Engineer: The target is an endonuclease: MMSDNPIGADNQQESLSPEWVVGFVDGEGCFFVGVNRQPTMKVGWQVLPEFRVVQHQRDVALLEQLREFFGCGQITVNHGDRKELRIRGLKELSERVVPFFKANPLRTVKRSSFDCFAEVIRIMQRGDHLTSEGLTRIRELAGRMNRGSQNPQRPYAGSPT

The starting nanobody, numbered sequentially along its chain, is: QVQLVESGGGSVQAGGSLRLSCAASGSLKSYNSLAWFRQAPGKGREGVAVIWRKGSYADAVKGRFTISQDNAKNTLYLQMNSLKPEDTAMYYCAAFLVPLTIDTLNKLLDYAYWGQGTQVTVSS

Structure prediction before any mutation:
């Protein structure tokens, strides 16, 4: 009997489960919201949400499995011999990352960071990040997520201005 | 965006069987999870079965219902055996961009692409 599973594609049954991904992201994932000066915008600032996972390059296959799991993202050099999966687009974050963790809640203090992150995404989906009131709320949320971060490499990924 | 069209509903006596089909206009392979929901009169829409690599099922239908996907026909199926009057409902096909199980499925109703539904009526 010929299998319904094409070779290669269906071998992903050996890949990541939702429960494993939640546990892994609890330990290794980062939710980040950058608020960067952007003079060309009416409010003067650009909001840049990002989900990120960093691994040693020997484990790049895991980053590829995570990219396939979420169905989006880019794998790039982080620093030295480390690579990262980055998911940065509002569309991808709102359609794939946020709903996954809403359905499969994180278990550590990182859940609080996710909750703030998800609220920023919701504000941006309404377009309210383009208003002074929305931007003020986003800064408050980002402050709670990024507490203690001053020019850090990982939590702050904004563009130079 | 996928368009989903259900078929195969109808009336059947308790103990009988039906097979529901969900034909898609776009590739079902583009979605991480495919599911069947049902809604009885006066009740909320509830997940019945979801497939992401393997099927998982609501307790009320385990052992009686089977979800399957035929990629060659771009069609999702629900085989319903040993039907009971409490299975009477409008049945909806749904597609998600998120890997889901039956335990998480009801949390994401707003993230689904829905079909129009097909009625299943099970008489005593």
């Amino acid at each position: 009997m010929m299998s319904d599973n094409p070779i290669g594609a269906d071998n992903q049954q050996e890949s990541l489960s939702p429960e494993w991904v939640v546990g892994f992201v609890d330990g290794e994932g980062c939710f980040f919201v950058g608020v960067n000066r952007q003079p060309t915008m009416k409010v003067g600032w650009q909001v840049l949400p990002e989900f990120r996972v960093v691994q040693h390059q020997r484990d790049v296959a895991l980053l590829e499995q995570l990219r396939e799991f979420f169905g989006c993202g880019q794998i790039t050099v982080n620093h030295g011999d480390r690579k990262e999966l980055r998911i940065r687009g509002l569309k991808e974050l709102s359609e794939r990352v946020v709903p996954f963790f809403k359905a499969n809640p994180l278990r550590t203090v990182k859940r609080s960071s996710f909750d703030c992150f998800a609220e920023v995404i919701r504000i941006m989906q309404r377009g309210d990040h383009l208003t002074s009131e929305g931007l003020t709320r986003i800064r408050e949320l980002a402050g709670r997520m990024n507490r203690g971060s001053q020019n850090p490499q990982r939590p702050y990924a904004g563009s130079p201005t | 965006q996928v368009q989903l069209v259900e078929s195969g509903g109808g009336s059947v006596q308790a103990g009988g069987s039906l097979r529901l089909s969900c034909a898609a206009s776009g590739s079902l392979k583009s979605y991480n999870s495919l599911a069947w929901f049902r809604q009885a009169p006066g009740k909320g829409r509830e997940g019945v079965a979801v497939i992401w690599r393997k099927g998982s099922y609501a307790d009320a239908v385990k052992g009686r219902f089977t979800i399957s996907q035929d990629n060659a026909k771009n069609t999702l199926y629900l085989q319903m055996n040993s039907l009971k009057p409490e299975d009477t409902a409008m049945y909806y096909c749904a597609a998600f961009l998120v890997p889901l199980t039956i335990d998480t499925l009801n949390k994401l109703l707003d993230y689904a692409y829905w079909g129009q539904g097909t009625q299943v009526t099970v008489s005593s």

Analyst: All structures and binding outcomes here are computed, not measured.

Engineer: The binder's Y111, in CDR3, rests against target P99. Is Y111->L deleterious to binding?

Analyst: Yes, severely, in the prediction. Leucine still reaches target P99, and binder R53 gains a salt bridge to target E68, but binder W52 leaves target P18. The broad aromatic ring may supply support that leucine cannot.

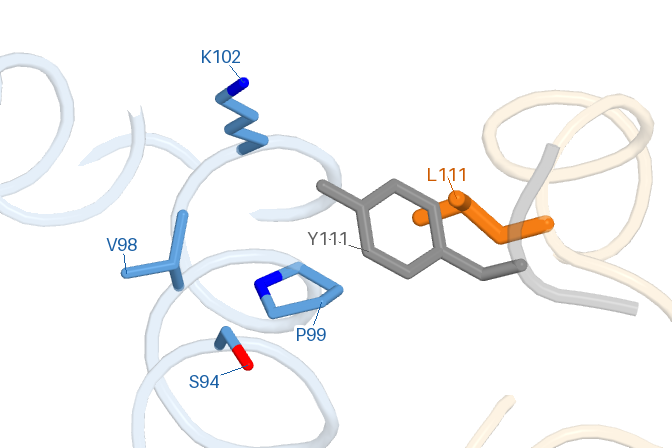
Y111->L near target P99 and K102, with the old side chain gray, the new one orange and target residues blue. Here and below, any dashes link polar atoms that lie close in one sampled model; the text follows the consensus of the predictions, so the two can differ.

Engineer: Binder L100, also in CDR3, only grazes target A103. Is L100->F worth pursuing?

Analyst: No, it is predicted to bind far worse, with no reliable placement on the target. Perhaps the rigid ring disturbs the loop's shape.

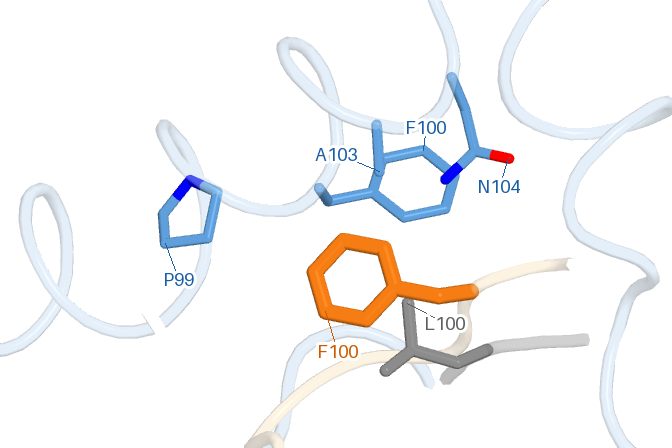
L100->F beside target F100 and A103.

Engineer: In CDR2, binder R53 hydrogen-bonds to target S15. In CDR3, L97 lies against target E95 and R96, its backbone bonding to R96. Would R53->W + L97->Y be an upgrade?

Analyst: No, a predicted downgrade. Tyrosine keeps leucine's contacts, while tryptophan trades the hydrogen bond for packing on target S15, S17 and P18, and the binder shifts. Neither substitution can be blamed individually.

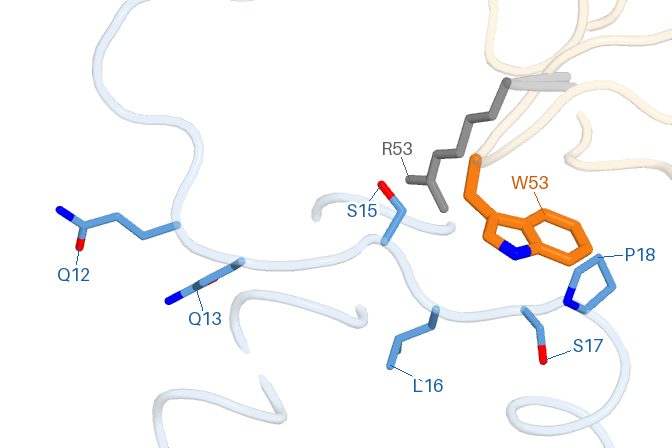
R53->W near target S15, S17 and P18.

Engineer: Will the target be bound less tightly after R53->L alone, replacing that partner of target S15?

Analyst: Yes, less tightly, as modelled. Leucine merely brushes target Q13 and cannot form the hydrogen bond, which probably matters in this design.

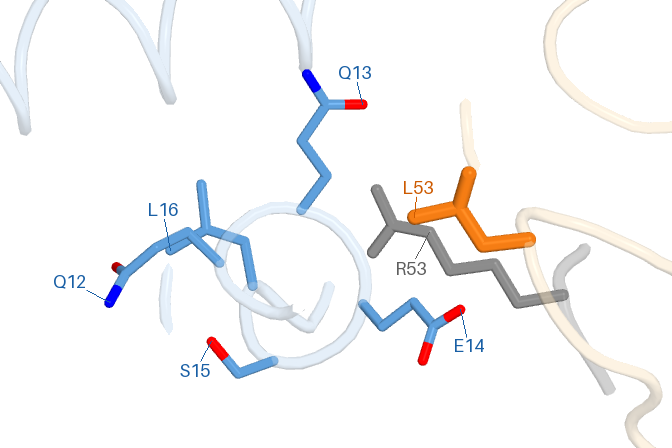
R53->L near target Q13 and S15.

Engineer: Back at binder L100, on the edge of target A103, is L100->Y deleterious?

Analyst: Yes, strongly so in the prediction, and the binding position is again uncertain. Both rings fare badly, suggesting that this spot tolerates aromatic bulk poorly, with or without a hydroxyl.

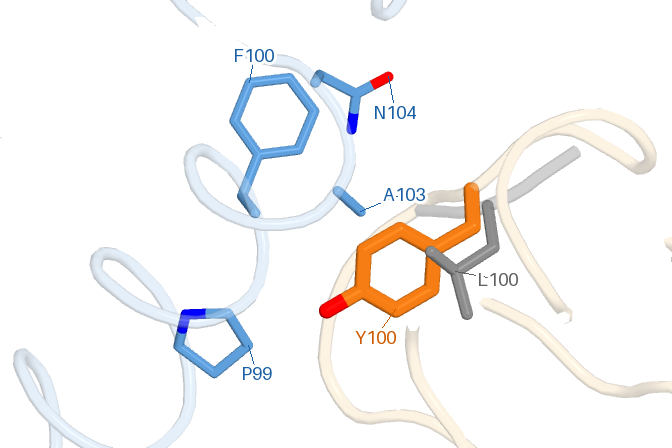
L100->Y beside target F100 and A103.

Engineer: Binder W52, in CDR2, sits against target P18 and F69. Is W52->L worth pursuing?

Analyst: Not for binding, which is predicted to be about unchanged, so W52 stays. Leucine makes no lasting contact, but the binder shifts and its P99 meets target F100, possibly compensating.

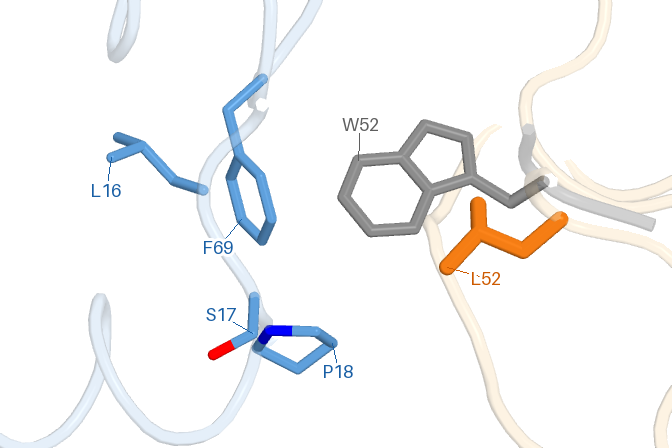
W52->L near target P18 and F69.

Engineer: In CDR1, binder N32 hydrogen-bonds to the backbone of target F69. Suppose someone swapped in N32->D. Would that be an upgrade?

Analyst: No, a large predicted downgrade, despite a new salt bridge to target R96. The backbone bond disappears, probably because aspartate cannot donate a hydrogen to the carbonyl. Its charge may also sit badly near target E68.

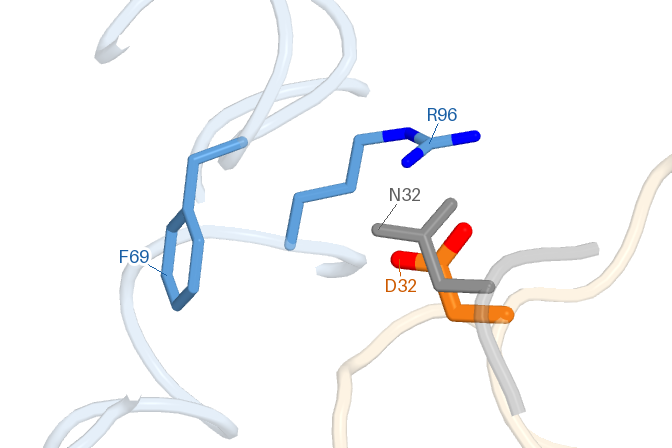
N32->D near target F69 and R96.

Engineer: In CDR3, binder K107 touches target A103 and bonds to its backbone, while Y111 covers target P99. Will binding be looser after K107->Y + Y111->D?

Analyst: Yes, much looser by prediction, with no dependable pose. Losing lysine's bond or putting a charge against proline could each be responsible.

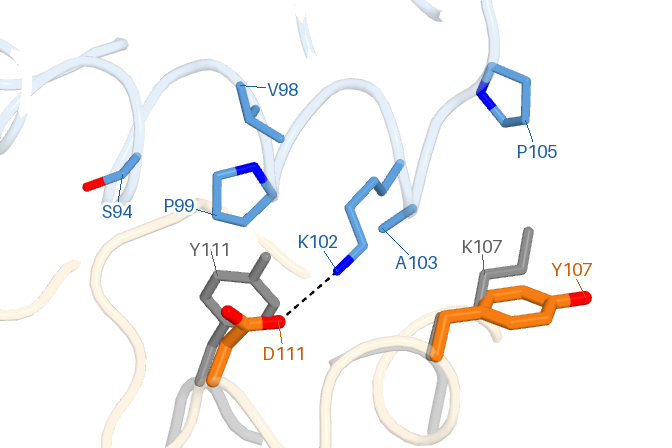
K107->Y + Y111->D near target P99, K102 and A103.

Engineer: Is Y111->P, at that same contact with target P99, deleterious?

Analyst: Yes, the predicted loss is large and the complex uncertain. Proline lacks tyrosine's reach and constrains the backbone, so both packing and loop shape may suffer.

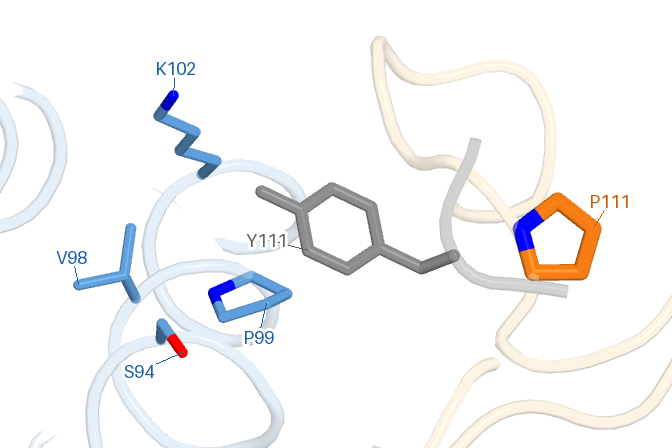
Y111->P near target P99 and K102.

Engineer: Binder R53 bonds to target S15, and L97 meets target E95 and R96. Is R53->W + L97->A worth pursuing?

Analyst: No, it is expected to bind far worse, and it finds no convincing pose. The same tryptophan fared less badly alongside Y97, suggesting that position 97 needs more bulk than alanine offers.

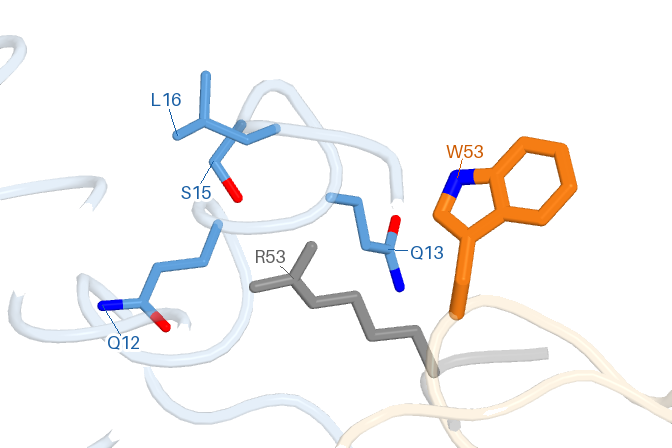
R53->W near target S15 and L16, with the mutant laid onto the earlier design's pose.

Engineer: Binder S56, in CDR2, has no consistent contact with the target. Would S56->Q be an upgrade?

Analyst: Yes, a predicted upgrade, and this mutant becomes the current lead. Glutamine makes no lasting contact either, but binder N32 gains a hydrogen bond to target R96, and R53 settles against target S15. The effect is presumably indirect.

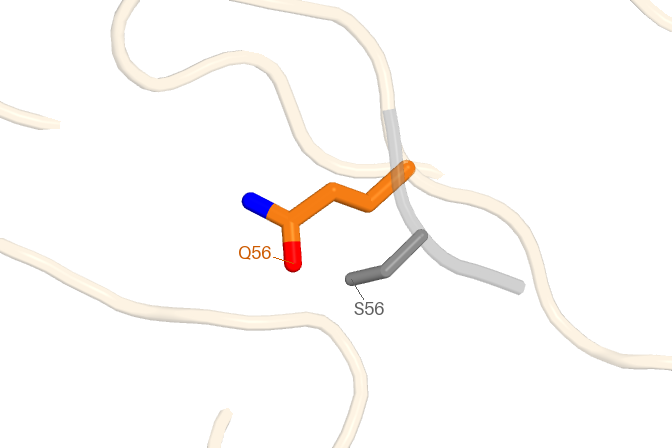
S56->Q, with no target residue close enough to be drawn.

Engineer: In the current lead, R53 lies against target S15 and bonds to it and to the backbone of L16. Will the target be held less tightly after R53->G?

Analyst: Yes, far less tightly, as computed. Glycine loses those contacts, the binder shifts, and its N32 lets go of target R96. At this stage, arginine seems to steady the pose.

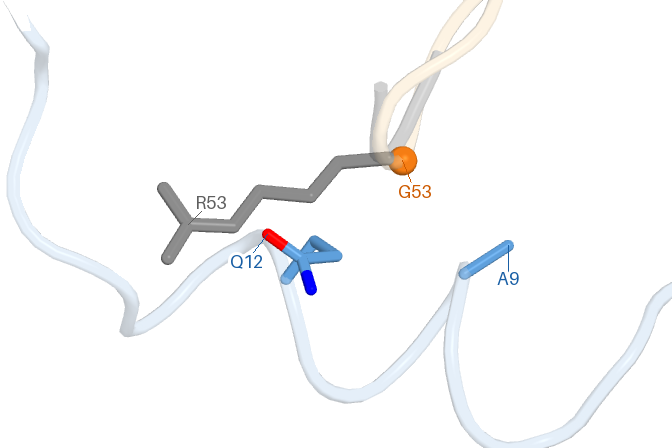
R53->G near target A9 and Q12, with the old binder laid onto the new pose.

Engineer: The binder's P99, in CDR3, rests on target F69. Its Y111 covers target P99 and now hydrogen-bonds to target K102. Is P99->I + Y111->F deleterious?

Analyst: Yes, heavily, in the prediction, and no trustworthy pose emerges. Isoleucine may loosen a loop that proline stiffens, and phenylalanine lacks the hydroxyl for K102, but their effects cannot be separated.

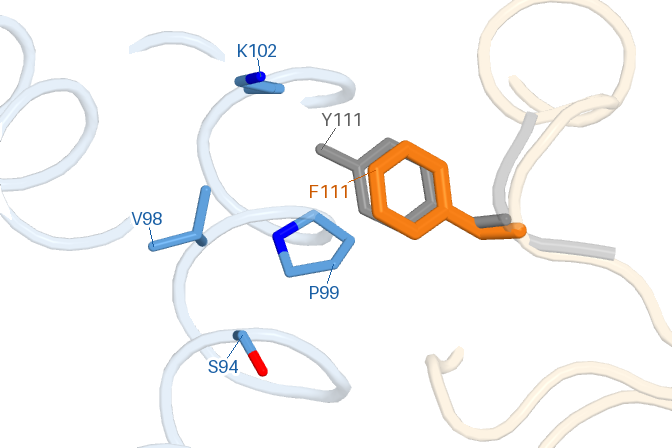
Y111->F near target P99 and K102.

Engineer: Binder N32 currently bonds to target R96 and the backbone of F69. Is N32->R worth pursuing?

Analyst: Yes, it is predicted to bind better and becomes the current lead, keeping Q56. Arginine bonds to the backbones of target E68 and F69 and forms a salt bridge with E68. Binder S30 also gains a backbone bond to target R96. These gains apparently outweigh arginine's closeness to the positive R96 and binder W52's lost packing. Together with aspartate's result, this suggests the site prefers a hydrogen-bond donor.

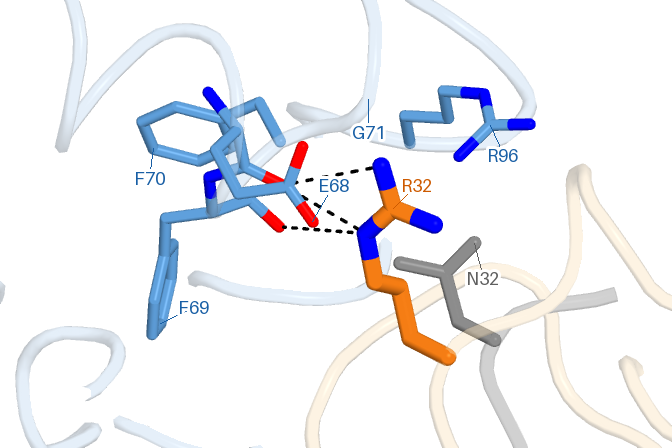
N32->R near target E68, F69 and R96.

Engineer: Binder R53 now forms salt bridges with target E14 and E68 and touches S15. Would R53->Q be an upgrade?

Analyst: No, more of a wash in the prediction, so the current lead stands. Glutamine gives up both salt bridges and hydrogen-bonds to target S15. With binder R32 engaging E68, a second positive charge may be dispensable.

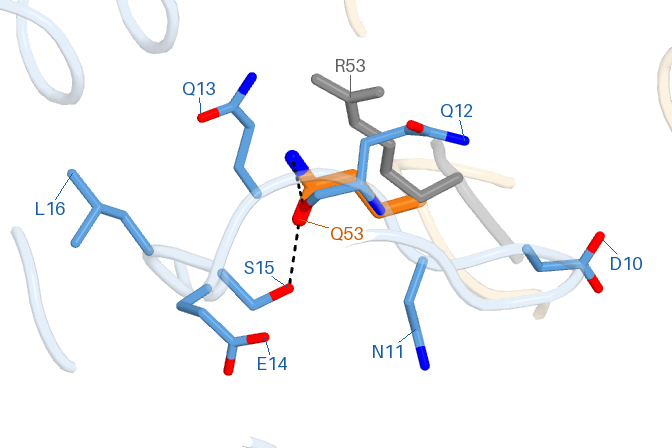
R53->Q near target E14 and S15.

Engineer: Binder L97 still meets target E95 and R96, and Y111 target P99. Will binding be looser after L97->I + Y111->V?

Analyst: Yes, much looser, as modelled. Isoleucine preserves leucine's contacts, whereas valine no longer holds target P99. That points toward position 111, though the pair doesn't isolate it.

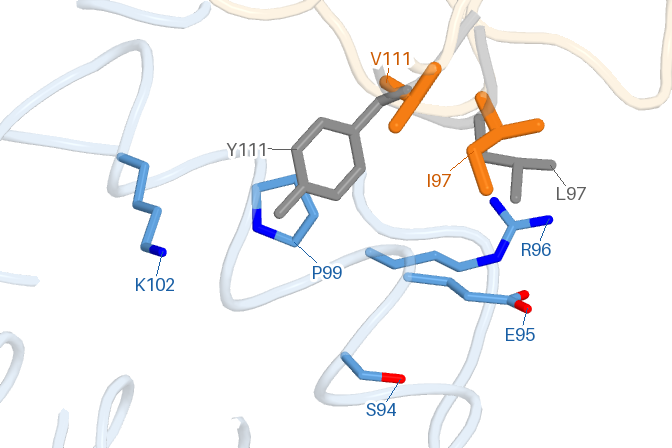
L97->I + Y111->V near target E95, R96 and P99.

Engineer: Binder R53 bridges target E14 and E68, while D103, in CDR3, has no regular target contact. Is R53->G + D103->S deleterious?

Analyst: No, it is predicted to be advantageous and becomes the current lead. Glycine only skims target S15, and serine makes no stable contact. Binder R32 trades its backbone bond to target F69 for packing, while W52 regains F69 and bonds to the backbone of target L16. Glycine alone was costly earlier, so the difference may lie in R32, S103 or both.

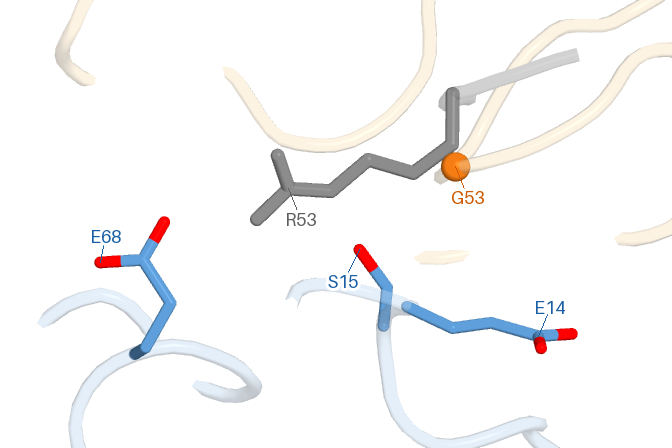
R53->G near target E14, S15 and E68.

Engineer: Which design comes out best overall?

Analyst: That last mutant, carrying N32->R + R53->G + S56->Q + D103->S. It is predicted to bind far better than the start, with a confidently modelled interface. Its sequence is: QVQLVESGGGSVQAGGSLRLSCAASGSLKSYRSLAWFRQAPGKGREGVAVIWGKGQYADAVKGRFTISQDNAKNTLYLQMNSLKPEDTAMYYCAAFLVPLTISTLNKLLDYAYWGQGTQVTVSS

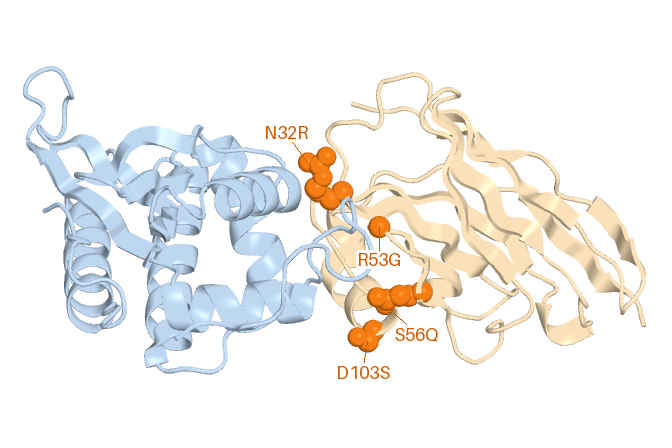
The final complex, with the target pale blue, the binder pale orange and side chains that differ from the start as orange spheres.

Engineer: What does this target want from a binder?

Analyst: The predictions favor largely nonpolar CDR3 packing along the target's helix from E95 to A103, with hydrogen bonds at its edges. Binder L97 and V98 lie against target R96, L108 and Y111 cover target P99, and K107 bonds to the backbone of target A103. Tyrosine looks best at 111, since every mutant replacing it fares far worse, and position 97 seems to need a sizeable side chain.

Target E68 and F69 form the other anchor. They favor a long, positive hydrogen-bond donor at binder position 32, with binder P99 and W52 against F69, although W52 proved replaceable in the starting design's predictions. Binder position 53 depends on context: arginine is favored early, but glutamine serves once R32 is present, and glycine works alongside R32 and S103. Q56 helps without touching the target.

The predictions argue against aspartate at binder position 32, aromatic rings at 100, and leucine or proline at 111.